# Side-chain edits at a minibinder interface with a NadM-family enzyme

The starting design is a 64-residue minibinder that lays two helices against a surface, made mostly of loops, on the NadM-family nicotinamide-nucleotide adenylyltransferase / ADP-ribose pyrophosphatase.

Target sequence: MDYCYPYPHPAVTTDMVIFTIRDSQLSVLLIQRRDNPFKGLWALPGGFVHEDEDVDQCARRELEEETGLKDIYLEQLYTFGKPDRDPRERVISVAYFALLPSSPLKIRAASDASDVTWHEVSSIPALGFDHNTIIKIALERLIAKLDYSTIAFQLLPDLFTLTEVQKVYEIILGQDIDKRNFRKQILALDNVKKTKQQRREGAHRPAFLYTLKKRDTIEWTR

Starting design: MSKQEKAILETYAKKYADALKEYKKNPTPETKLDALAYLIAMLNNFDDEEVREVTKMLLERLES

Predicted complex (target, then binder):
Amino acid sequence: MDYCYPYPHPAVTTDMVIFTIRDSQLSVLLIQRRDNPFKGLWALPGGFVHEDEDVDQCARRELEEETGLKDIYLEQLYTFGKPDRDPRERVISVAYFALLPSSPLKIRAASDASDVTWHEVSSIPALGFDHNTIIKIALERLIAKLDYSTIAFQLLPDLFTLTEVQKVYEIILGQDIDKRNFRKQILALDNVKKTKQQRREGAHRPAFLYTLKKRDTIEWTR
Amino acid sequence: MSKQEKAILETYAKKYADALKEYKKNPTPETKLDALAYLIAMLNNFDDEEVREVTKMLLERLES
Repeated sequence: MDYCYPYPHPAVTTDMVIFTIRDSQLSVLLIQRRDNPFKGLWALPGGFVHEDEDVDQCARRELEEETGLKDIYLEQLYTFGKPDRDPRERVISVAYFALLPSSPLKIRAASDASDVTWHEVSSIPALGFDHNTIIKIALERLIAKLDYSTIAFQLLPDLFTLTEVQKVYEIILGQDIDKRNFRKQILALDNVKKTKQQRREGAHRPAFLYTLKKRDTIEWTR
Repeated sequence: MSKQEKAILETYAKKYADALKEYKKNPTPETKLDALAYLIAMLNNFDDEEVREVTKMLLERLES
């Protein structure tokens, strides 16, 4: 059924800040623009919301189309609705962020073309539209959620060491964390369980592998 | 402003200046839109004072 509109309607898009840990750095997935405006600049992956889908469905569809992966953590970030944010037409963006596990296979699947690449958060170039602001807000949200949630685990593969968990926190926060206190806090979480498997870390000392009892991010009250 | 943010703003300002030159040479709706896009990107990602400062520096360099 075609909709008839009694007055002008803005278009709606979803745009996604897709984070991963790559080469010990926090990175986001960007797509190089082929057309004006902003030809040759990078931009966030995203697309238009269709008439027959909810905004969350659009974000999930676009994320899966871009990464080729399912079951990736996805959270709505904010709505960007400045009238001139797209110089071509009136577009409202409902932005999301996603956390892609730091497995080499998943990282490779998400960036398999020269015009779709990972960029370190510390060296993000000038982007099209308002996308530099969107990334800034997404990073601030990610950092803030470390204080009251297990969201960082979404950047880890299914099996991980405590050292790997700590490194994810340190990368996101940009600072060192006390090992003893951090490990005590992580082991106190009900959702983290030790497995019988081990992995060698550096100096030939094996470390136990841990996993989450369930993949859901756990938040505690502020 | 961080070093990264300053580099981003300078990139937009350079792109704006180049696009504006192209618009003046070949005034079409498309070349106008391309120039406006970079100005709008600066205003949407940075505050007015930051944009004014970098734009002023670029105009001074173009006039030299």

Helix 1 runs along target residues Val121 to Leu127, while helix 2 covers target Phe38 and reaches target Pro87 and Thr133. All structures and effects on binding are a prediction model's estimates, presumably reasonable but not measured. Each variant is compared with the parent sequence, the best design up to that point. Residues belong to the binder unless assigned to the target.

## Polar contacts and the face of helix 2

The first variant has asparagine in place of Gln4, which hydrogen-bonds to the backbone of target Val121 and Ile124, and tryptophan in place of Ala41, which rests on target Phe38. It scores far below the parent sequence, and no reliable binding arrangement emerges. The shorter amide may fall short of its partners, or the indole may not fit.

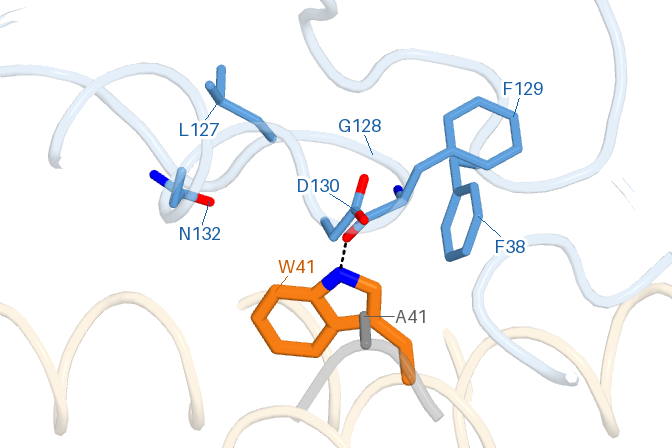
Tryptophan in place of Ala41 near target Phe38 and Phe129, with the old side chain gray, the new one orange and target residues blue. These views use one predicted model apiece and draw its polar contacts as dashes; the discussion ignores those that don't recur across predictions.

Threonine in place of Gln4 comes next, with threonine in place of Tyr38 and glutamate in place of Asn44. Tyr38 lies against target Phe38 and Leu41, while Asn44 grazes target Lys82, Asp84, Arg85 and Thr133. This combination is greatly inferior by the score, and its placement is uncertain. Lost aromatic packing and an acid near target Asp84 are both plausible causes.

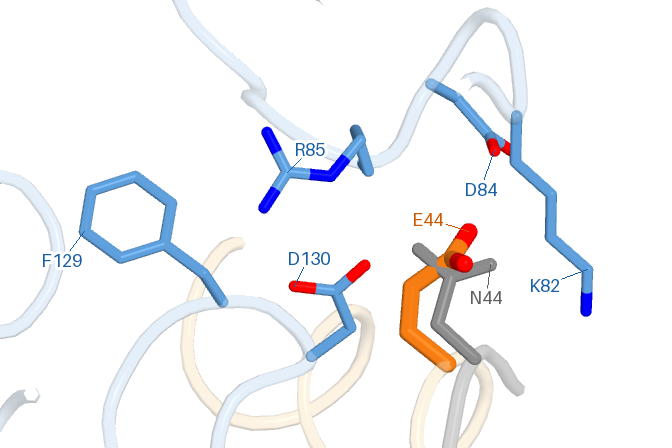
Glutamate in place of Asn44, near target Lys82, Asp84, Arg85 and Asp130.

Asn45 hydrogen-bonds to the backbone of target Phe129 and Thr133 and to the latter's side chain. Lysine in place of Asn45 is expected to hurt. It keeps only the side-chain bond, and Gln4, Tyr12 and Asp34 each lose a hydrogen bond, although Asn44 gains one. A compact amide, able both to donate and to accept, probably suits this site better.

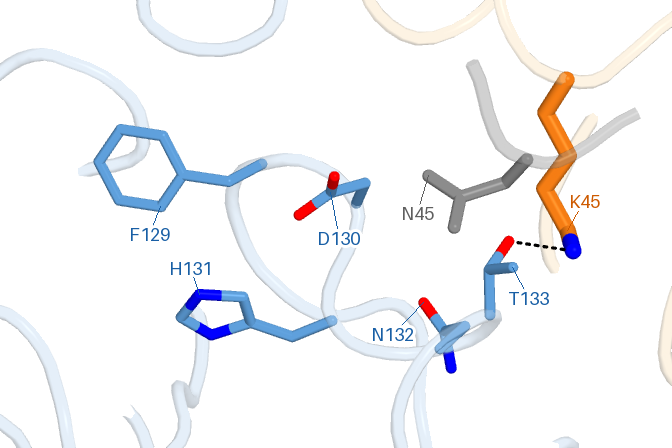
Lysine in place of Asn45, beside target residues Phe129 to Thr133.

With tryptophan in place of Leu33, which contacts target Pro87 and Arg88, the design scores below the parent sequence. The ring retains only target Pro87, and Gln4 loses its bond to target Ile124. A rigid indole may follow this loop less well than an aliphatic chain.

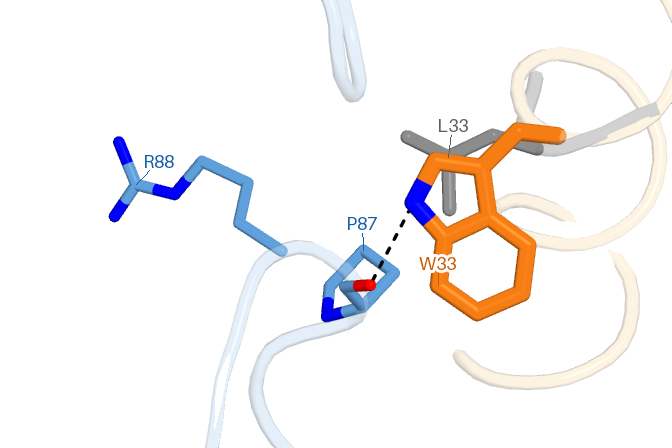
Tryptophan in place of Leu33, with target Pro87 and Arg88.

Serine in place of Ala41 and aspartate in place of Asn45 alter the residues facing target Phe38 and Thr133, respectively. The variant is inferior by the score. Both new side chains only brush the target, and the hydrogen bonds at position 45 disappear. Serine may be too polar for the aromatic surface, and aspartate cannot donate to backbone carbonyls.

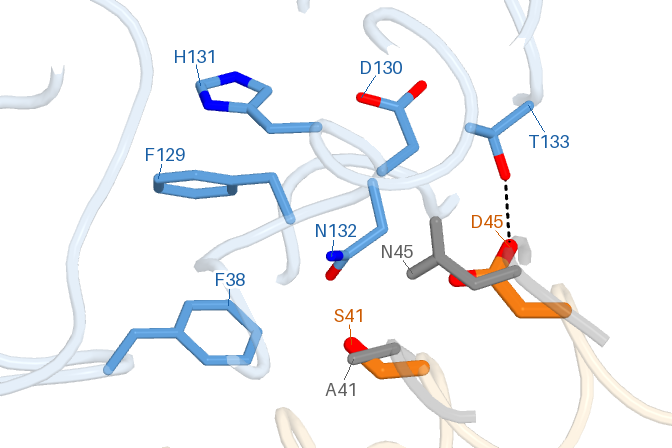
Serine in place of Ala41 and aspartate in place of Asn45, near target Phe38, Phe129 and Thr133.

## Charged and aromatic surfaces

Glu5 forms a salt bridge with target Lys136, and Asp34 hydrogen-bonds to target Asn36. Lysine in place of Glu5, together with arginine in place of Asp34, is expected to hurt greatly. The binder has no dependable position on the target. Repulsion from target Lys136 could contribute, but the two charge reversals cannot be separated.

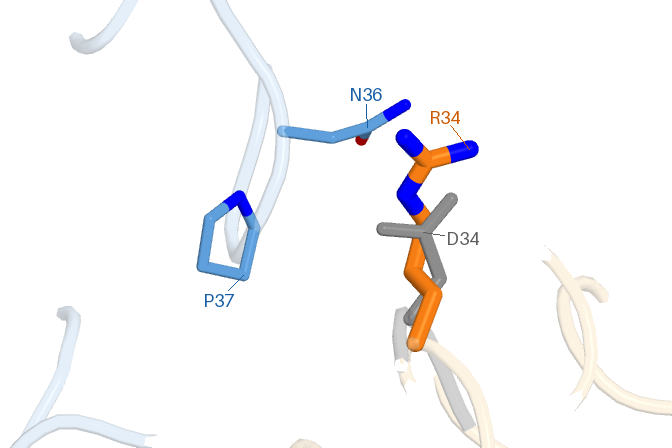
Arginine in place of Asp34 near target Asn36 and Pro37, with the variant superimposed on the earlier design's pose.

Another variant combines histidine in place of Tyr12, glutamine in place of Leu33 and tryptophan in place of Ala41. Tyr12 hydrogen-bonds to target Leu127 and Asn132, while the other two supply nonpolar contacts. The result scores far below the parent sequence, with no convincing complex. Both variants carrying Trp41 behave this way, which suggests crowding at target Phe38 without establishing it.

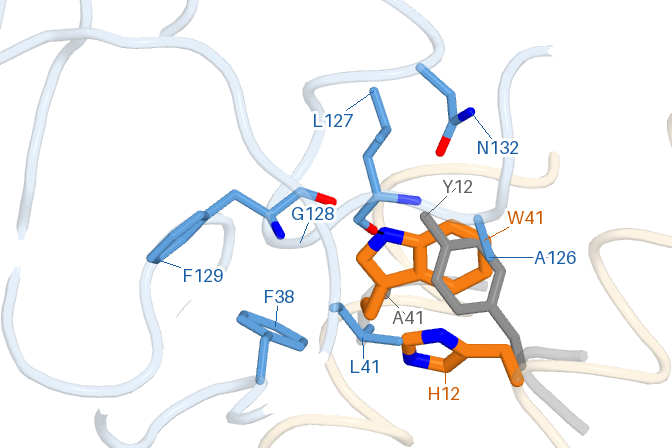
Histidine in place of Tyr12 and tryptophan in place of Ala41, among target Phe38, Leu127 and Asn132.

Phenylalanine in place of Gln4 and histidine in place of Asn45 replace two amides that bond to the target backbone. They come with arginine in place of Glu30, which has no lasting contact. By the score, the variant is far inferior. Phe4 touches target Ser123 without hydrogen bonding, Arg30 stays free, and His45 bonds to target Thr133 but not target Phe129. The missing backbone bonds are a likely cost.

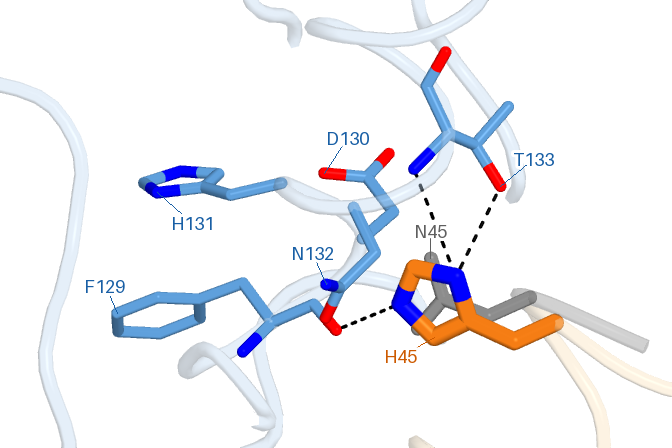
Histidine in place of Asn45, alongside target residues Phe129 to Thr133.

Alanine in place of Tyr38, the ring against target Phe38 and Leu41, is paired with aspartate in place of Asn44, near target Asp84. The pair scores far below the parent sequence and cannot be placed reliably. As before, a smaller residue at 38 accompanies an acid at 44, so either may be responsible.

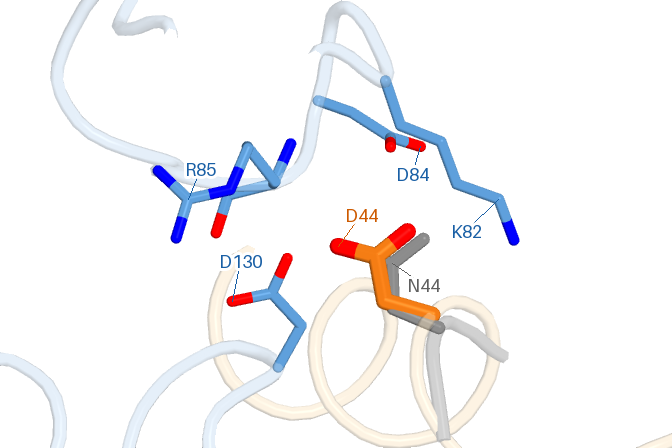
Aspartate in place of Asn44 near target Lys82, Asp84 and Asp130, with the variant overlaid on the earlier design's pose.

Tryptophan in place of Tyr38 enlarges that same ring, while threonine in place of Asn45 removes the amide bonded to target Phe129 and Thr133. These edits are expected to hurt severely, and the binding geometry is unresolved. Excess bulk, lost hydrogen bonds or both could explain this.

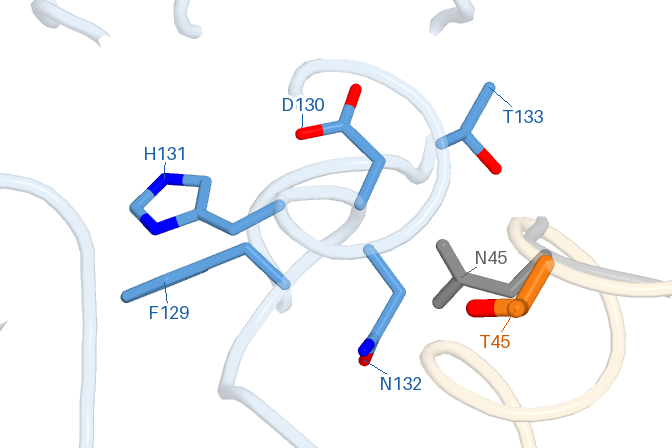
Threonine in place of Asn45, with target residues Phe129 to Thr133.

## Around target Pro37, Leu41 and Pro87

Methionine in place of Leu33 and tyrosine in place of Asp34 change neighbours that touch target Pro87 and Arg88, and target Asn36, respectively. The variant scores above the parent sequence, and both edits are carried forward. Each new residue keeps those partners and adds target Pro37, while Tyr12 gains contact with target Leu41. Broader packing seems to outweigh the lost hydrogen bond to target Asn36.

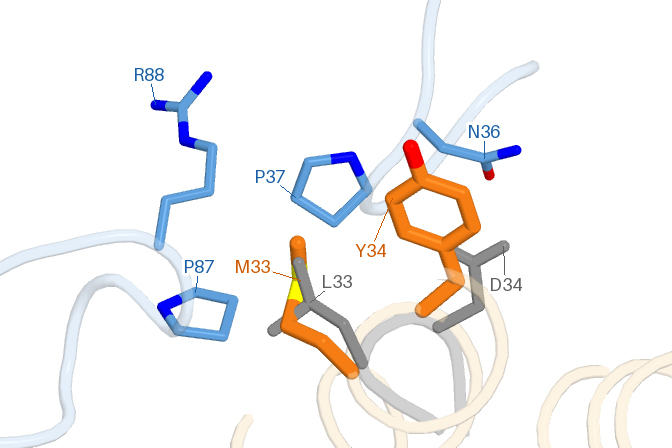
Methionine in place of Leu33 and tyrosine in place of Asp34, with target Asn36, Pro37, Pro87 and Arg88.

In this new parent sequence, Lys15 leans on target Leu41. Arginine in place of Lys15 is far inferior by the score. It holds no stable contact, and Asn44 loses a hydrogen bond to target Asp84. The contacts do not readily explain so large a drop.

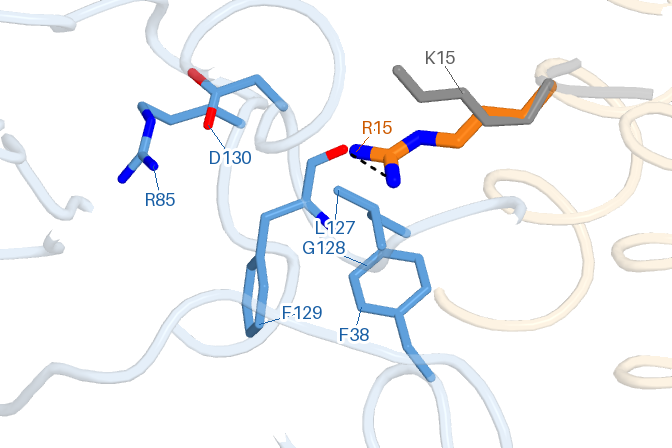
Arginine in place of Lys15, with the old binder overlaid on the new pose and target Phe38, Arg85 and Phe129 shown.

Arginine in place of Lys15 appears again, now with glutamate in place of Asp18, which has no regular target partner, and leucine in place of Ile40, which touches target Asp84. The variant is superior by the score, and all three edits are kept. Arg15 contacts target Leu41 and bonds to the backbone of target Lys39, Glu18 stays free, and Leu40 adds target Pro87. Asn44 and Asn45 also gain contacts. Since arginine alone scores poorly, the gain presumably depends on one or both companions.

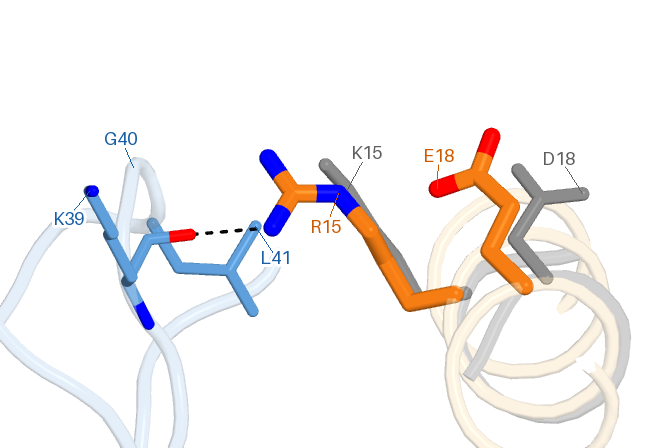
Arginine in place of Lys15 and glutamate in place of Asp18, near target Lys39, Gly40 and Leu41.

Tyr34 covers target Asn36 and Pro37, and Ala37 sits against target Phe38 and Pro87. Tryptophan in place of Tyr34 with leucine in place of Ala37 scores far below the parent sequence. Leu37 reaches target Pro37, but Met33 and Trp34 lose it, and Trp34 only skims target Asn36. The added bulk may displace packing that already fits.

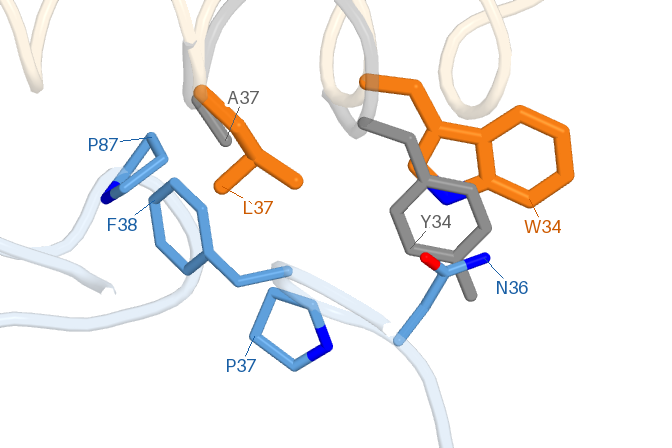
Tryptophan in place of Tyr34 and leucine in place of Ala37, with target Asn36, Pro37, Phe38 and Pro87.

Glutamine in place of Arg15 exchanges the side chain that meets target Lys39 and Leu41. The edit is expected to help and is retained. Gln15 keeps only the packing on target Leu41, so neither the positive charge nor the backbone bond appears necessary. The contacts leave the gain itself unexplained.

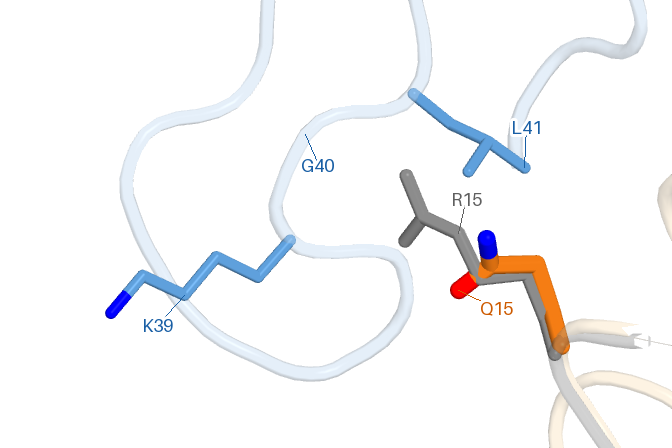
Glutamine in place of Arg15, beside target Lys39, Gly40 and Leu41.

## The interface as a whole

The best design carries Gln15, Glu18, Met33, Tyr34 and Leu40. It scores far above the starting design, and its interface is predicted with confidence.

Final design: MSKQEKAILETYAKQYAEALKEYKKNPTPETKMYALAYLLAMLNNFDDEEVREVTKMLLERLES

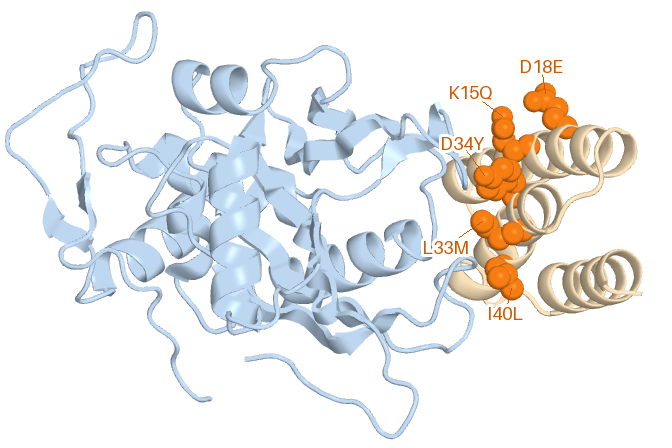
The final complex, with the target pale blue, the binder pale orange and side chains that differ from the start as orange spheres.

The predictions favor a nonpolar centre flanked by neutral hydrogen-bonding groups. Small Ala37 and Ala41 and aromatic Tyr38 cover target Phe38, while Ile8 and Thr11 rest on target Ala126. Gln4, Tyr12, Asn44 and Asn45 bond to the target backbone, with the most direct evidence for an amide at 45. Around target Pro37 and Pro87, the preferred set is flexible Met33, aromatic Tyr34 and aliphatic Leu40, and neutral Gln15 suits target Leu41.

The predictions disfavor lysine at 45 and tryptophan at 33. On the weaker evidence of combined edits, they also argue against bulk at 37 or 41, acids at 44 or 45, positive charges at 5 and 34, and replacing Gln4, Tyr12 or Tyr38.